# A helical minibinder at the surface of a Photobacterium orphan protein

The starting design is a 63-residue minibinder whose three helices all contribute to an interface with an orphan protein from Photobacterium.

Starting design: PNFATVEEAVEGIIRLFKTEGDHRGAFRLMMRIAKRVQGHPELRRRFKKLLEEGIAQAKRELQ

Target, possibly a single domain of the protein: MDKQQAIFQILSFGPQRDEAFSVYLNAESQPDDAPFLVTKTLLISVLHQYLAQTIDDDDLEQWANLINFRDDINGEAIEDWLYALANQEMMGNGDKKANIERMLALLSDSE

In silico complex, binder last:
């Protein structure tokens, strides 16, 4: 598993996440490495996993925080959603499930 | 959070990475702290710097 595959396993909540943490932390930084580009498709997959209850609120928040924190991950395509997910207290006064369902509706309409 | 919080967190992350070999735990702690320093540019910059230096040093010591 290379660095890009490790980032994907971590961000997709894939079956090889445990190995991926080790690969990612041990990877050497290269100045010319292209960043991992987070797509709307990946975001949609993660939101479905939340609604299916395979990941929880903390998983979503840490997912968004990782993308915002790392220079080797690019979240520009989804930046509007990242802000809300990283700041769960700003997702409004409603049920978090309902907020995530609204995000999915907006993402589907923008396709 | 303050600079002492950041320094203590980095020490914990490095211990998990280097001494305990708990890379999942090191990563989870890193992300928790990344959230706490959100909106605090000086703390965020300090955290990134100390973490980069600490991980690099730990890798050298493990070789």
């Amino acid at each position: 598993m290379d660095k890009q595959q490790a980032i994907f396993q971590i961000l997709s909540f894939g079956p090889q996440r445990d190995e991926a943490f080790s690969v990612y932390l041990n990877a050497e930084s290269q100045p010319d490495d292209a960043p991992f580009l987070v797509t709307k498709t990946l975001l949609i997959s993660v939101l479905h996993q939340y609604l299916a209850q395979t990941i929880d609120d903390d998983d979503l928040e840490q997912w968004a925080n990782l993308i915002n924190f790392r220079d080797d991950i690019n979240g520009e395509a989804i930046e509007d959603w990242l802000y809300a997910l990283a700041n769960q207290e700003m997702m409004g006064n409603g049920d978090k499930k309902a907020n995530i369902e609204r995000m999915l509706a907006l993402l589907s309409d923008s396709e | 959070p303050n600079f002492a919080t950041v320094e203590e967190a980095v020490e914990g992350i490095i211990r998990l990475f280097k001494t305990e070999g708990d890379h999942r735990g090191a990563f989870r702690l890193m992300m928790r702290i990344a959230k706490r320093v959100q909106g605090h540019p000086e703390l965020r910059r300090r955290f990134k710097k100390l973490l980069e230096e600490g991980i690099a040093q730990a890798k050298r010591e493990l070789q």

The binder's second helix supplies much of the contact. Its His23 and Phe27, with Phe17 from the first helix, cover a hydrophobic patch around target Phe21 and Leu25. Binder Met30, Met31, Ala34 and Phe47 gather around target Phe69. Charges complete the fit: binder Lys35 pairs with target Glu61 and Glu89, and binder Lys48 with target Asp71.

Every structure and binding effect described here is computed rather than measured. Each mutant is compared with the parent sequence, meaning the best design up to that point.

## The second helix and the surface around target Asn65

The first mutant changes binder lysine 35 to arginine and glutamine 38 to arginine. Besides its salt bridges, Lys35 hydrogen-bonds to the backbone of target Ala86, while Gln38, in a loop, has no lasting contact. For this variant, the predicted strength of binding persists, and the parent sequence stays. Arg35 keeps target Glu61 and touches Asn65 but loses Glu89, while Arg38 bonds to Asn65 and takes over the Ala86 backbone. Gains and losses probably cancel.

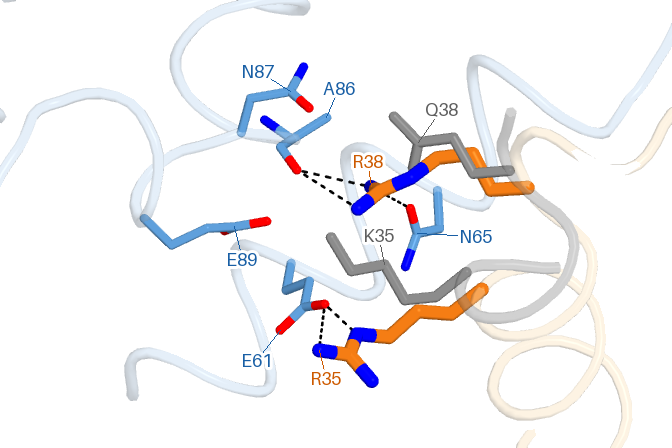
Lysine 35 to arginine and glutamine 38 to arginine near target Glu61, Asn65, Ala86 and Glu89, with old side chains gray, new ones orange and target residues blue. Throughout, dashed lines are the polar contacts of just the one model drawn; the description keeps to bonds found in a majority of the models.

Alanine 26 to serine and alanine 34 to glycine both alter the second helix, where Ala26 grazes target Leu25 and Ala34 rests against target Phe69. Should the binder carry both, its predicted affinity will fall sharply. No reliable bound arrangement emerges, so there are no new contacts to inspect. Glycine removes a packing methyl group and tends to loosen helices, a plausible cause, although the serine may share the blame.

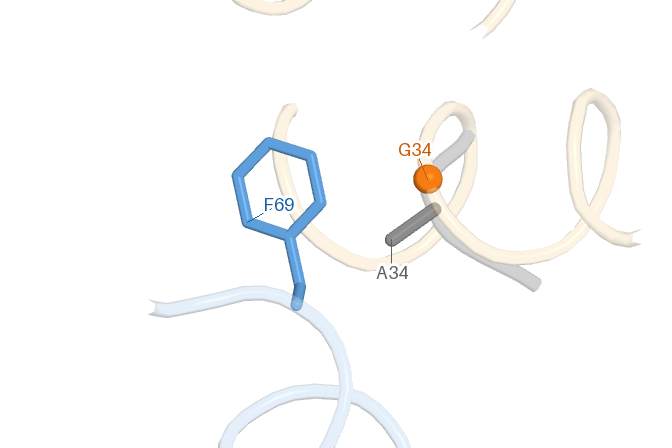
Alanine 34 to glycine beside target Phe69.

Alanine 34 to valine and phenylalanine 47 to leucine, the latter in the third helix, replace binder residues that both touch target Phe69. If the binder undergoes these mutations, its complex is expected to form about as readily. Both replacements still meet Phe69, and Val34 also reaches target Asn65. Contacts gained elsewhere may be offset by losses, including binder Lys35's bridge to target Glu89. The site seems to tolerate this hydrophobic exchange, which is not carried forward.

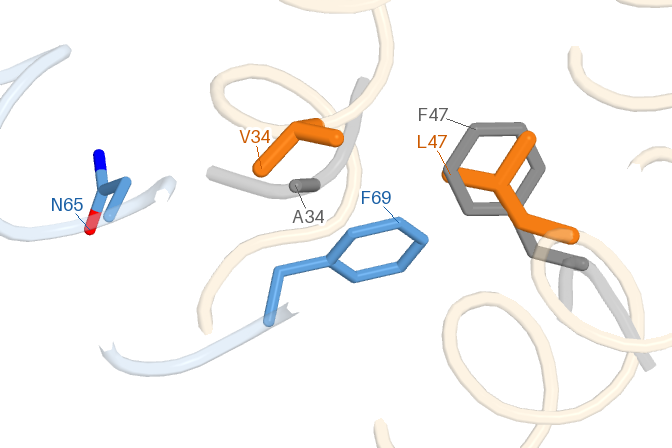
Alanine 34 to valine and phenylalanine 47 to leucine with target Asn65 and Phe69.

## The polar rim and the central contacts

The next mutant combines arginine 28 to glutamate with lysine 59 to valine. Binder Arg28 only brushes target Gln62, whereas Lys59, late in the third helix, hydrogen-bonds to the target backbone at Leu25, Asn26 and Ala27. For this variant, the computed strength of binding grows, and it becomes the parent sequence. Val59 lies against target Asn26 without those bonds, Glu28 remains peripheral, and binder Ile55 now meets the target's own Glu28. These contacts offer little explanation. Less positive charge may suit this acidic target, but neither mutation is tested alone.

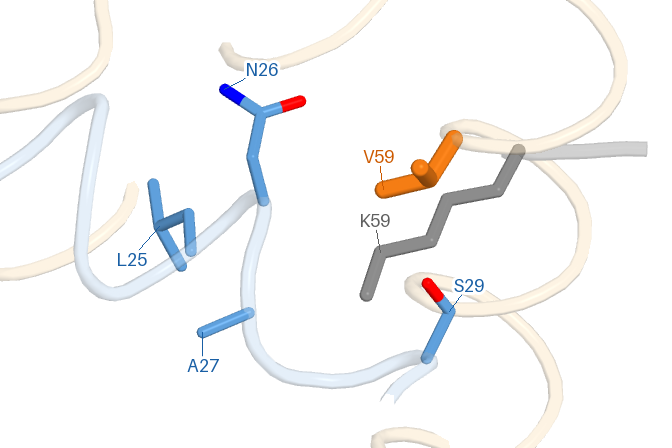
Lysine 59 to valine beside target Leu25, Asn26, Ala27 and Ser29.

Methionine 30 to glutamate puts a charge where the second helix leans on target Phe69. With this mutation, the binder's modelled affinity holds steady, and the parent sequence is retained. Glu30 still touches the ring and adds a salt bridge to target Arg70. Binder Met31 and Leu51 lose contact with Phe69, however, and binder Ile55 leaves target Glu28, so lost packing may cancel the benefit of the ion pair.

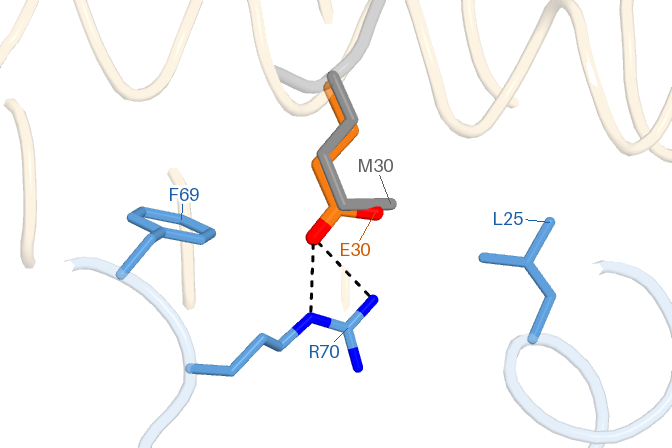
Methionine 30 to glutamate with target Leu25, Phe69 and Arg70.

Alanine 26 to aspartate, phenylalanine 27 to tryptophan and glutamate 28 to arginine alter consecutive binder residues. Ala26 and Glu28 hardly reach the target, but Phe27 nestles among its Phe21, Tyr24, Leu25 and Leu66. If the binder undergoes all three, its complex is predicted to form far less readily. The mutant has no dependable placement. A carboxylate beside target Leu25, an oversized ring and the restored positive charge are all possible causes.

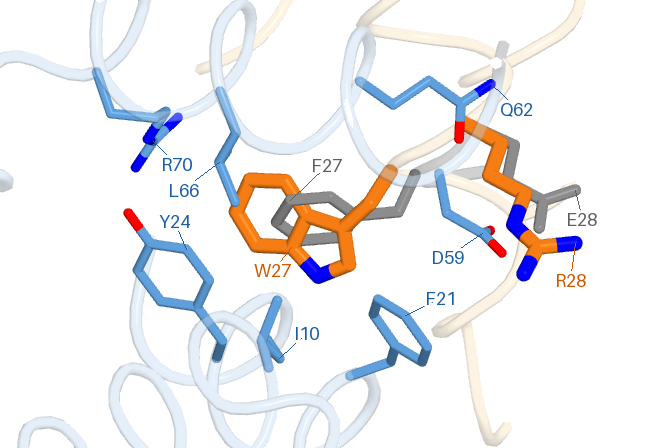
Phenylalanine 27 to tryptophan and glutamate 28 to arginine, laid onto the parent's pose near target Phe21, Tyr24, Gln62 and Leu66.

## The target helix from Phe21 to Asn26

Histidine 23 to threonine is paired with lysine 48 to methionine. Binder His23 covers target Phe21, Ser22 and Leu25 and hydrogen-bonds to Ser22; binder Lys48 bonds to the backbone of target Phe69 and pairs with Asp71. For this variant, the predicted strength of binding shrinks. Thr23 loses Phe21 and the hydrogen bond, and Met48 keeps only the packing against Phe69. Contact without the polar partnerships appears insufficient at one or both sites.

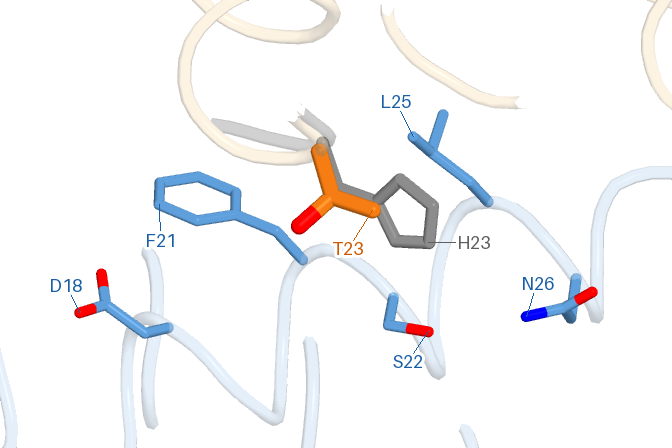
Histidine 23 to threonine near target Phe21, Ser22 and Leu25.

Another mutant changes phenylalanine 17 to tyrosine, histidine 23 to leucine and valine 59 to threonine. The original residues touch target Leu25, the surface around Ser22, and Asn26, respectively. Should the binder carry this set, its computed affinity will fall. Tyr17 and Thr59 each hydrogen-bond to target Asn26, but Leu23 retains only packing against Ser22. Since both mutants lacking His23 fare worse, its ability to pack and hydrogen-bond at once probably matters, though neither isolates it.

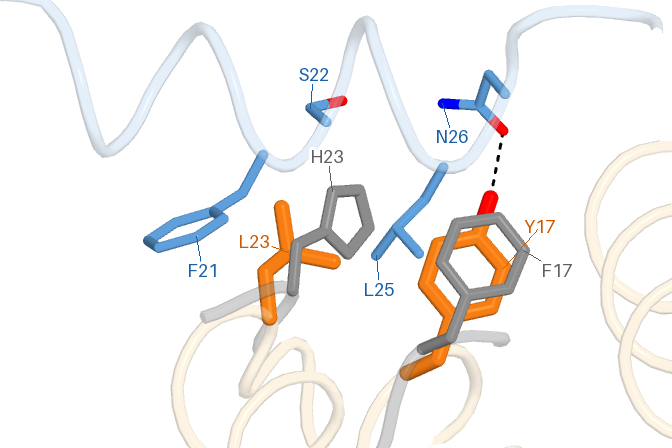
Histidine 23 to leucine and phenylalanine 17 to tyrosine with target Phe21, Ser22, Leu25 and Asn26.

Valine 59 to arginine lengthens the binder side chain lying against target Asn26. After this mutation, the complex is expected to form about as readily, and the parent sequence stands. Arg59 hydrogen-bonds to the backbone of target Leu25 and Ala27, while binder Ile55 loses target Glu28. Hydrogen bonds at a rim compete with water, which may limit their worth.

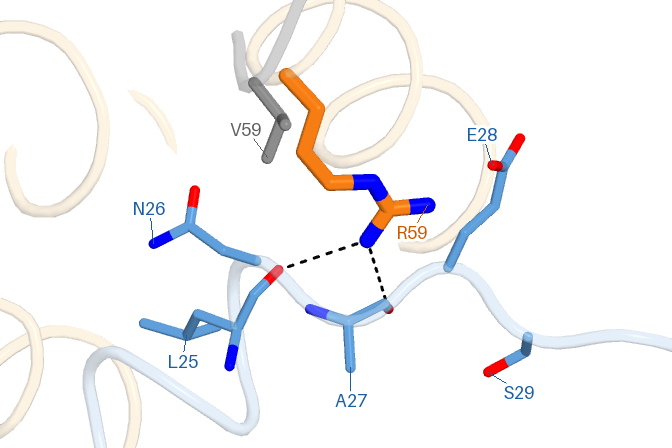
Valine 59 to arginine beside target Leu25 through Ser29.

Phenylalanine 27 to histidine makes the binder ring among target Phe21, Tyr24, Leu25 and Leu66 smaller and more polar. For this variant, the modelled strength of binding persists. His27 keeps target Phe21 and Leu66 and touches Ile10, giving up Tyr24 and Leu25. The mutation is not adopted, but it suggests that the phenyl ring is dispensable despite its broad contact.

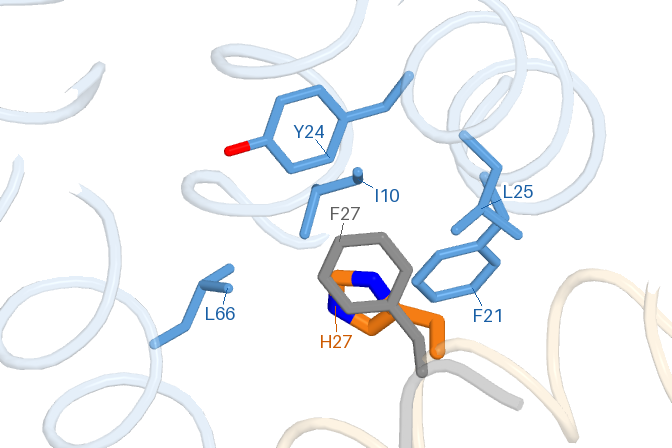
Phenylalanine 27 to histidine among target Ile10, Phe21, Tyr24, Leu25 and Leu66.

## The surface around target Phe69 and its acidic neighbors

Phenylalanine 17 to valine, lysine 35 to valine and alanine 56 to leucine place one mutation in each binder helix. Phe17 touches target Leu25, Lys35 pairs with target Glu61 and Glu89, and Ala56 meets target Ser29. Should the binder carry all three, its predicted affinity will drop steeply. Its position on the target becomes uncertain. Valine cannot supply the lysine's salt bridges, and the size changes at 17 and 56 could disturb either the interface or the binder's fold.

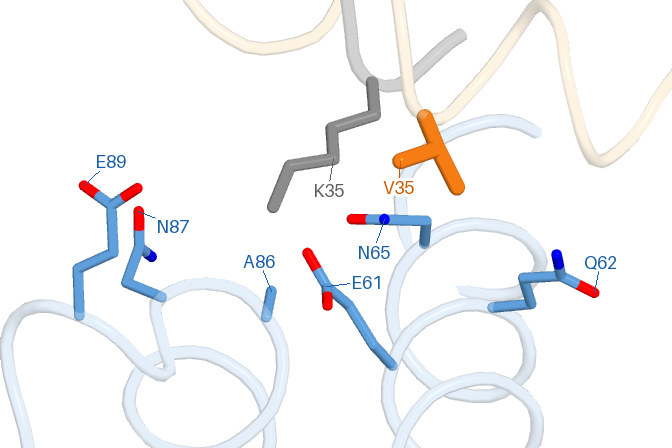
Lysine 35 to valine near target Glu61, Ala86 and Glu89.

Phenylalanine 17 to tyrosine returns, now with methionine 31 to glutamate and glutamate 52 to arginine. In the parent sequence, Phe17 meets target Leu25, Met31 lies on target Leu66 and Phe69, and Glu52 sits near the like charge of target Glu28. If the binder undergoes these mutations, its complex is predicted to form much less readily. No trustworthy geometry results. Arg52 should relieve a repulsion, so the cost of burying Glu31 against nonpolar side chains is a likelier, though unproven, cause.

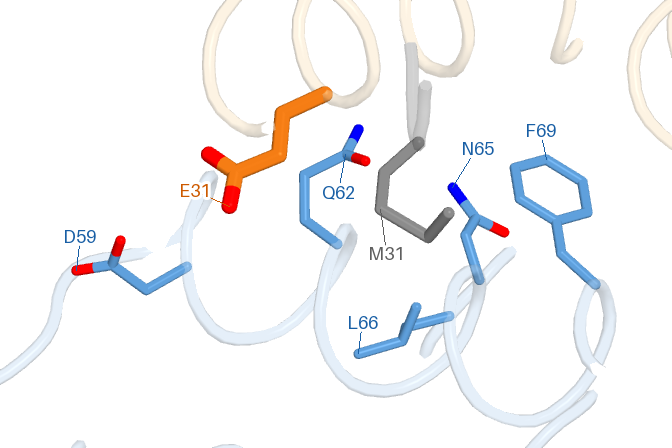
Methionine 31 to glutamate near target Gln62, Leu66 and Phe69.

Phenylalanine 27 to valine is combined with methionine 30 to glutamate and valine 59 to arginine. The outgoing residues contact the target's Phe21 patch, Phe69 and Asn26, respectively. For this variant, the predicted strength of binding grows greatly, and it becomes the parent sequence. Val27 fits against target Phe21 and Leu25, Glu30 bridges to target Arg70, and Arg59 bonds to the target backbone at Leu25 and Ala27. Binder Met31 also gains target Asn65.

Glu30 and Arg59 each make little difference alone, so the gain points to Val27 or to cooperation among the mutations. A smaller residue at 27 may let the helix settle so that the polar contacts count for more.

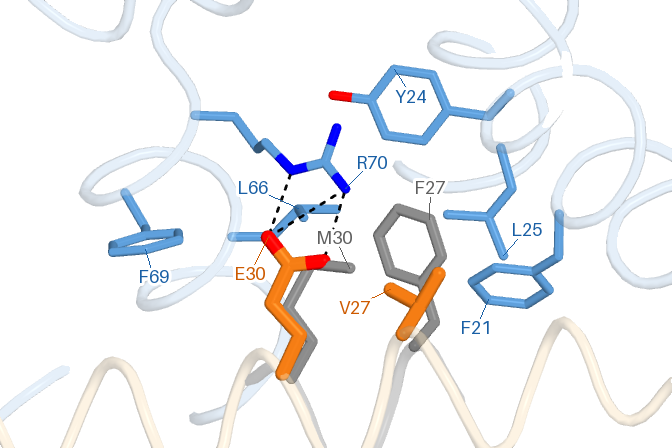
Phenylalanine 27 to valine and methionine 30 to glutamate with target Phe21, Leu25, Phe69 and Arg70.

The following mutant changes methionine 31 to leucine, arginine 32 to leucine and glutamine 38 to threonine. Binder Met31 spans target Gln62, Asn65, Leu66 and Phe69, whereas binder Arg32 just skims Gln62 and Gln38 has no stable partner. With these mutations, computed affinity falls a long way. Leu31 no longer reaches Phe69, and neither Leu32 nor Thr38 engages the target steadily. Methionine's longer, flexible chain probably matters, although the other mutations could act indirectly.

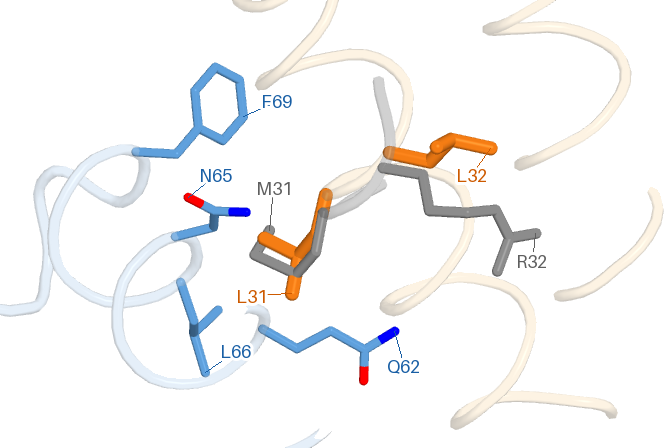
Methionine 31 to leucine and arginine 32 to leucine near target Gln62, Asn65, Leu66 and Phe69.

Glutamate 30 to aspartate and lysine 35 to arginine both conserve charge. Binder Glu30 engages target Phe69 and Arg70, and Lys35 holds target Glu61, Glu89 and the Ala86 backbone. If the binder undergoes both, its complex is expected to form far less readily. Asp30 keeps the salt bridge but leaves Phe69, as do binder Arg44 and Phe47. Arg35 now touches that ring and retains Glu61, but loses Glu89 and Ala86. Side-chain length and shape seem to count alongside charge. Arg35 is tolerated in the first mutant, perhaps because Arg38 compensates there, or because Asp30 is the main liability here.

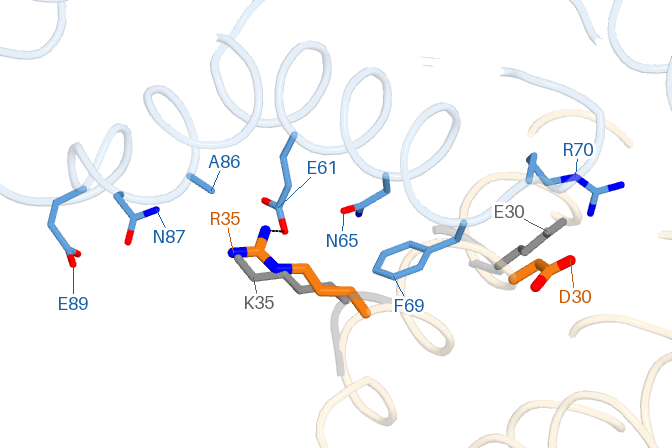
Lysine 35 to arginine and glutamate 30 to aspartate with target Glu61, Phe69, Arg70 and Glu89.

## The flanking helices and target Leu25

Phenylalanine 17 to leucine, glutamate 28 to threonine and phenylalanine 47 to methionine come together. Binder Phe17 covers target Leu25 and Asn26, binder Glu28 grazes target Gln62, and Phe47 meets target Phe69. For this variant, the modelled strength of binding shrinks severely. Leu17 scarcely reaches Leu25, Met47 has no lasting contact, and Thr28 stays marginal. Binder His23 and Lys48 also lose their hydrogen bonds, suggesting that one or both aromatic rings help seat the wider interface.

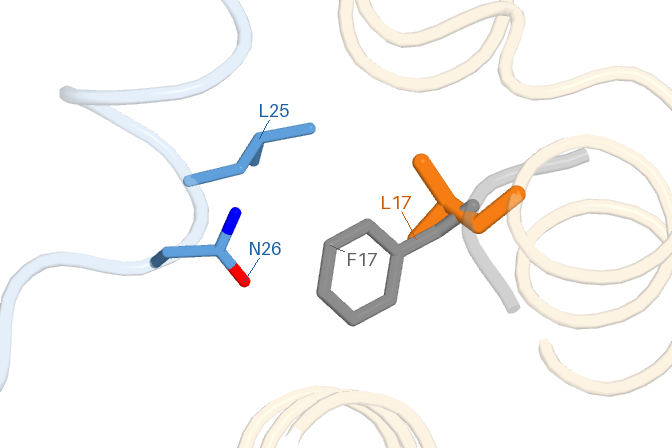
Phenylalanine 17 to leucine beside target Leu25 and Asn26.

Isoleucine 55 to tyrosine enlarges a third-helix residue that only brushes target Leu25. Should the binder carry it, its predicted affinity will rise, and the mutation is kept. Tyr55 packs against Leu25, probably extending the cover that binder Phe17, His23 and Val27 give this hydrophobic side chain. Here the gain can be assigned to a single mutation.

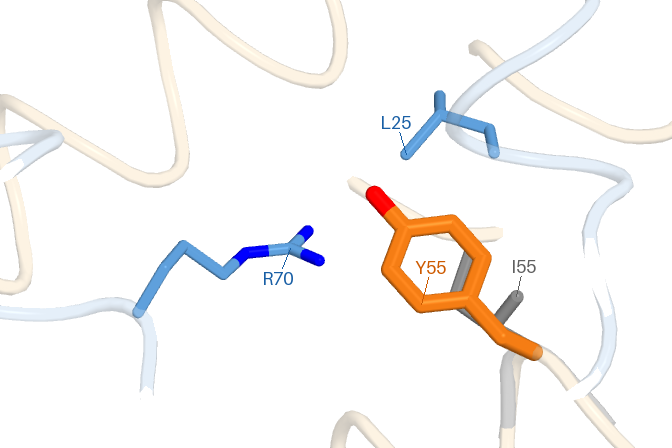
Isoleucine 55 to tyrosine with target Leu25 and Arg70.

## The interface as a whole

The Tyr55 mutant is the best design overall, with a confidently modelled interface and far better predicted binding than the start. It carries Val27, Glu28, Glu30, Tyr55 and Arg59.

Final design: PNFATVEEAVEGIIRLFKTEGDHRGAVELEMRIAKRVQGHPELRRRFKKLLEEGYAQARRELQ

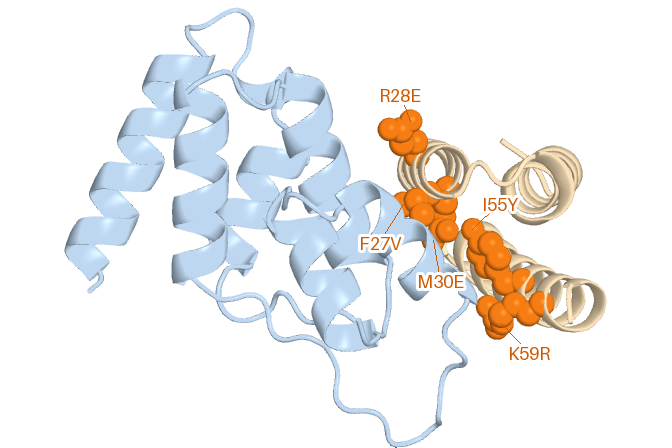
The whole final complex, with the target pale blue, the binder pale orange and side chains that differ from the start as orange spheres.

The predictions favor a binder that covers both hydrophobic centers of the target. Around target Phe21 and Leu25, they favor aromatic residues at binder positions 17 and 55, histidine at 23, and a compact valine at 27, at least in company with Glu30 and Arg59. Around target Phe69, they favor flexible methionine at 31, a small nonpolar side chain at 34, and phenylalanine at 47, where leucine is tolerated alongside Val34.

At the edges, the favored charges have the reach to meet their partners: binder Glu30 for target Arg70, Lys35 for target Glu61 and Glu89, Lys48 for target Asp71, and Arg59 for the target backbone at Leu25.

The predictions disfavor designs with polar residues at 26, tryptophan at 27, aspartate at 30, glutamate or leucine at 31, glycine at 34 or methionine at 47. The same holds for designs that shrink Phe17, replace His23, or remove the charge at 35 or 48. Each of these cautions comes from mutations made in combination, so it marks a likely risk rather than an isolated cause.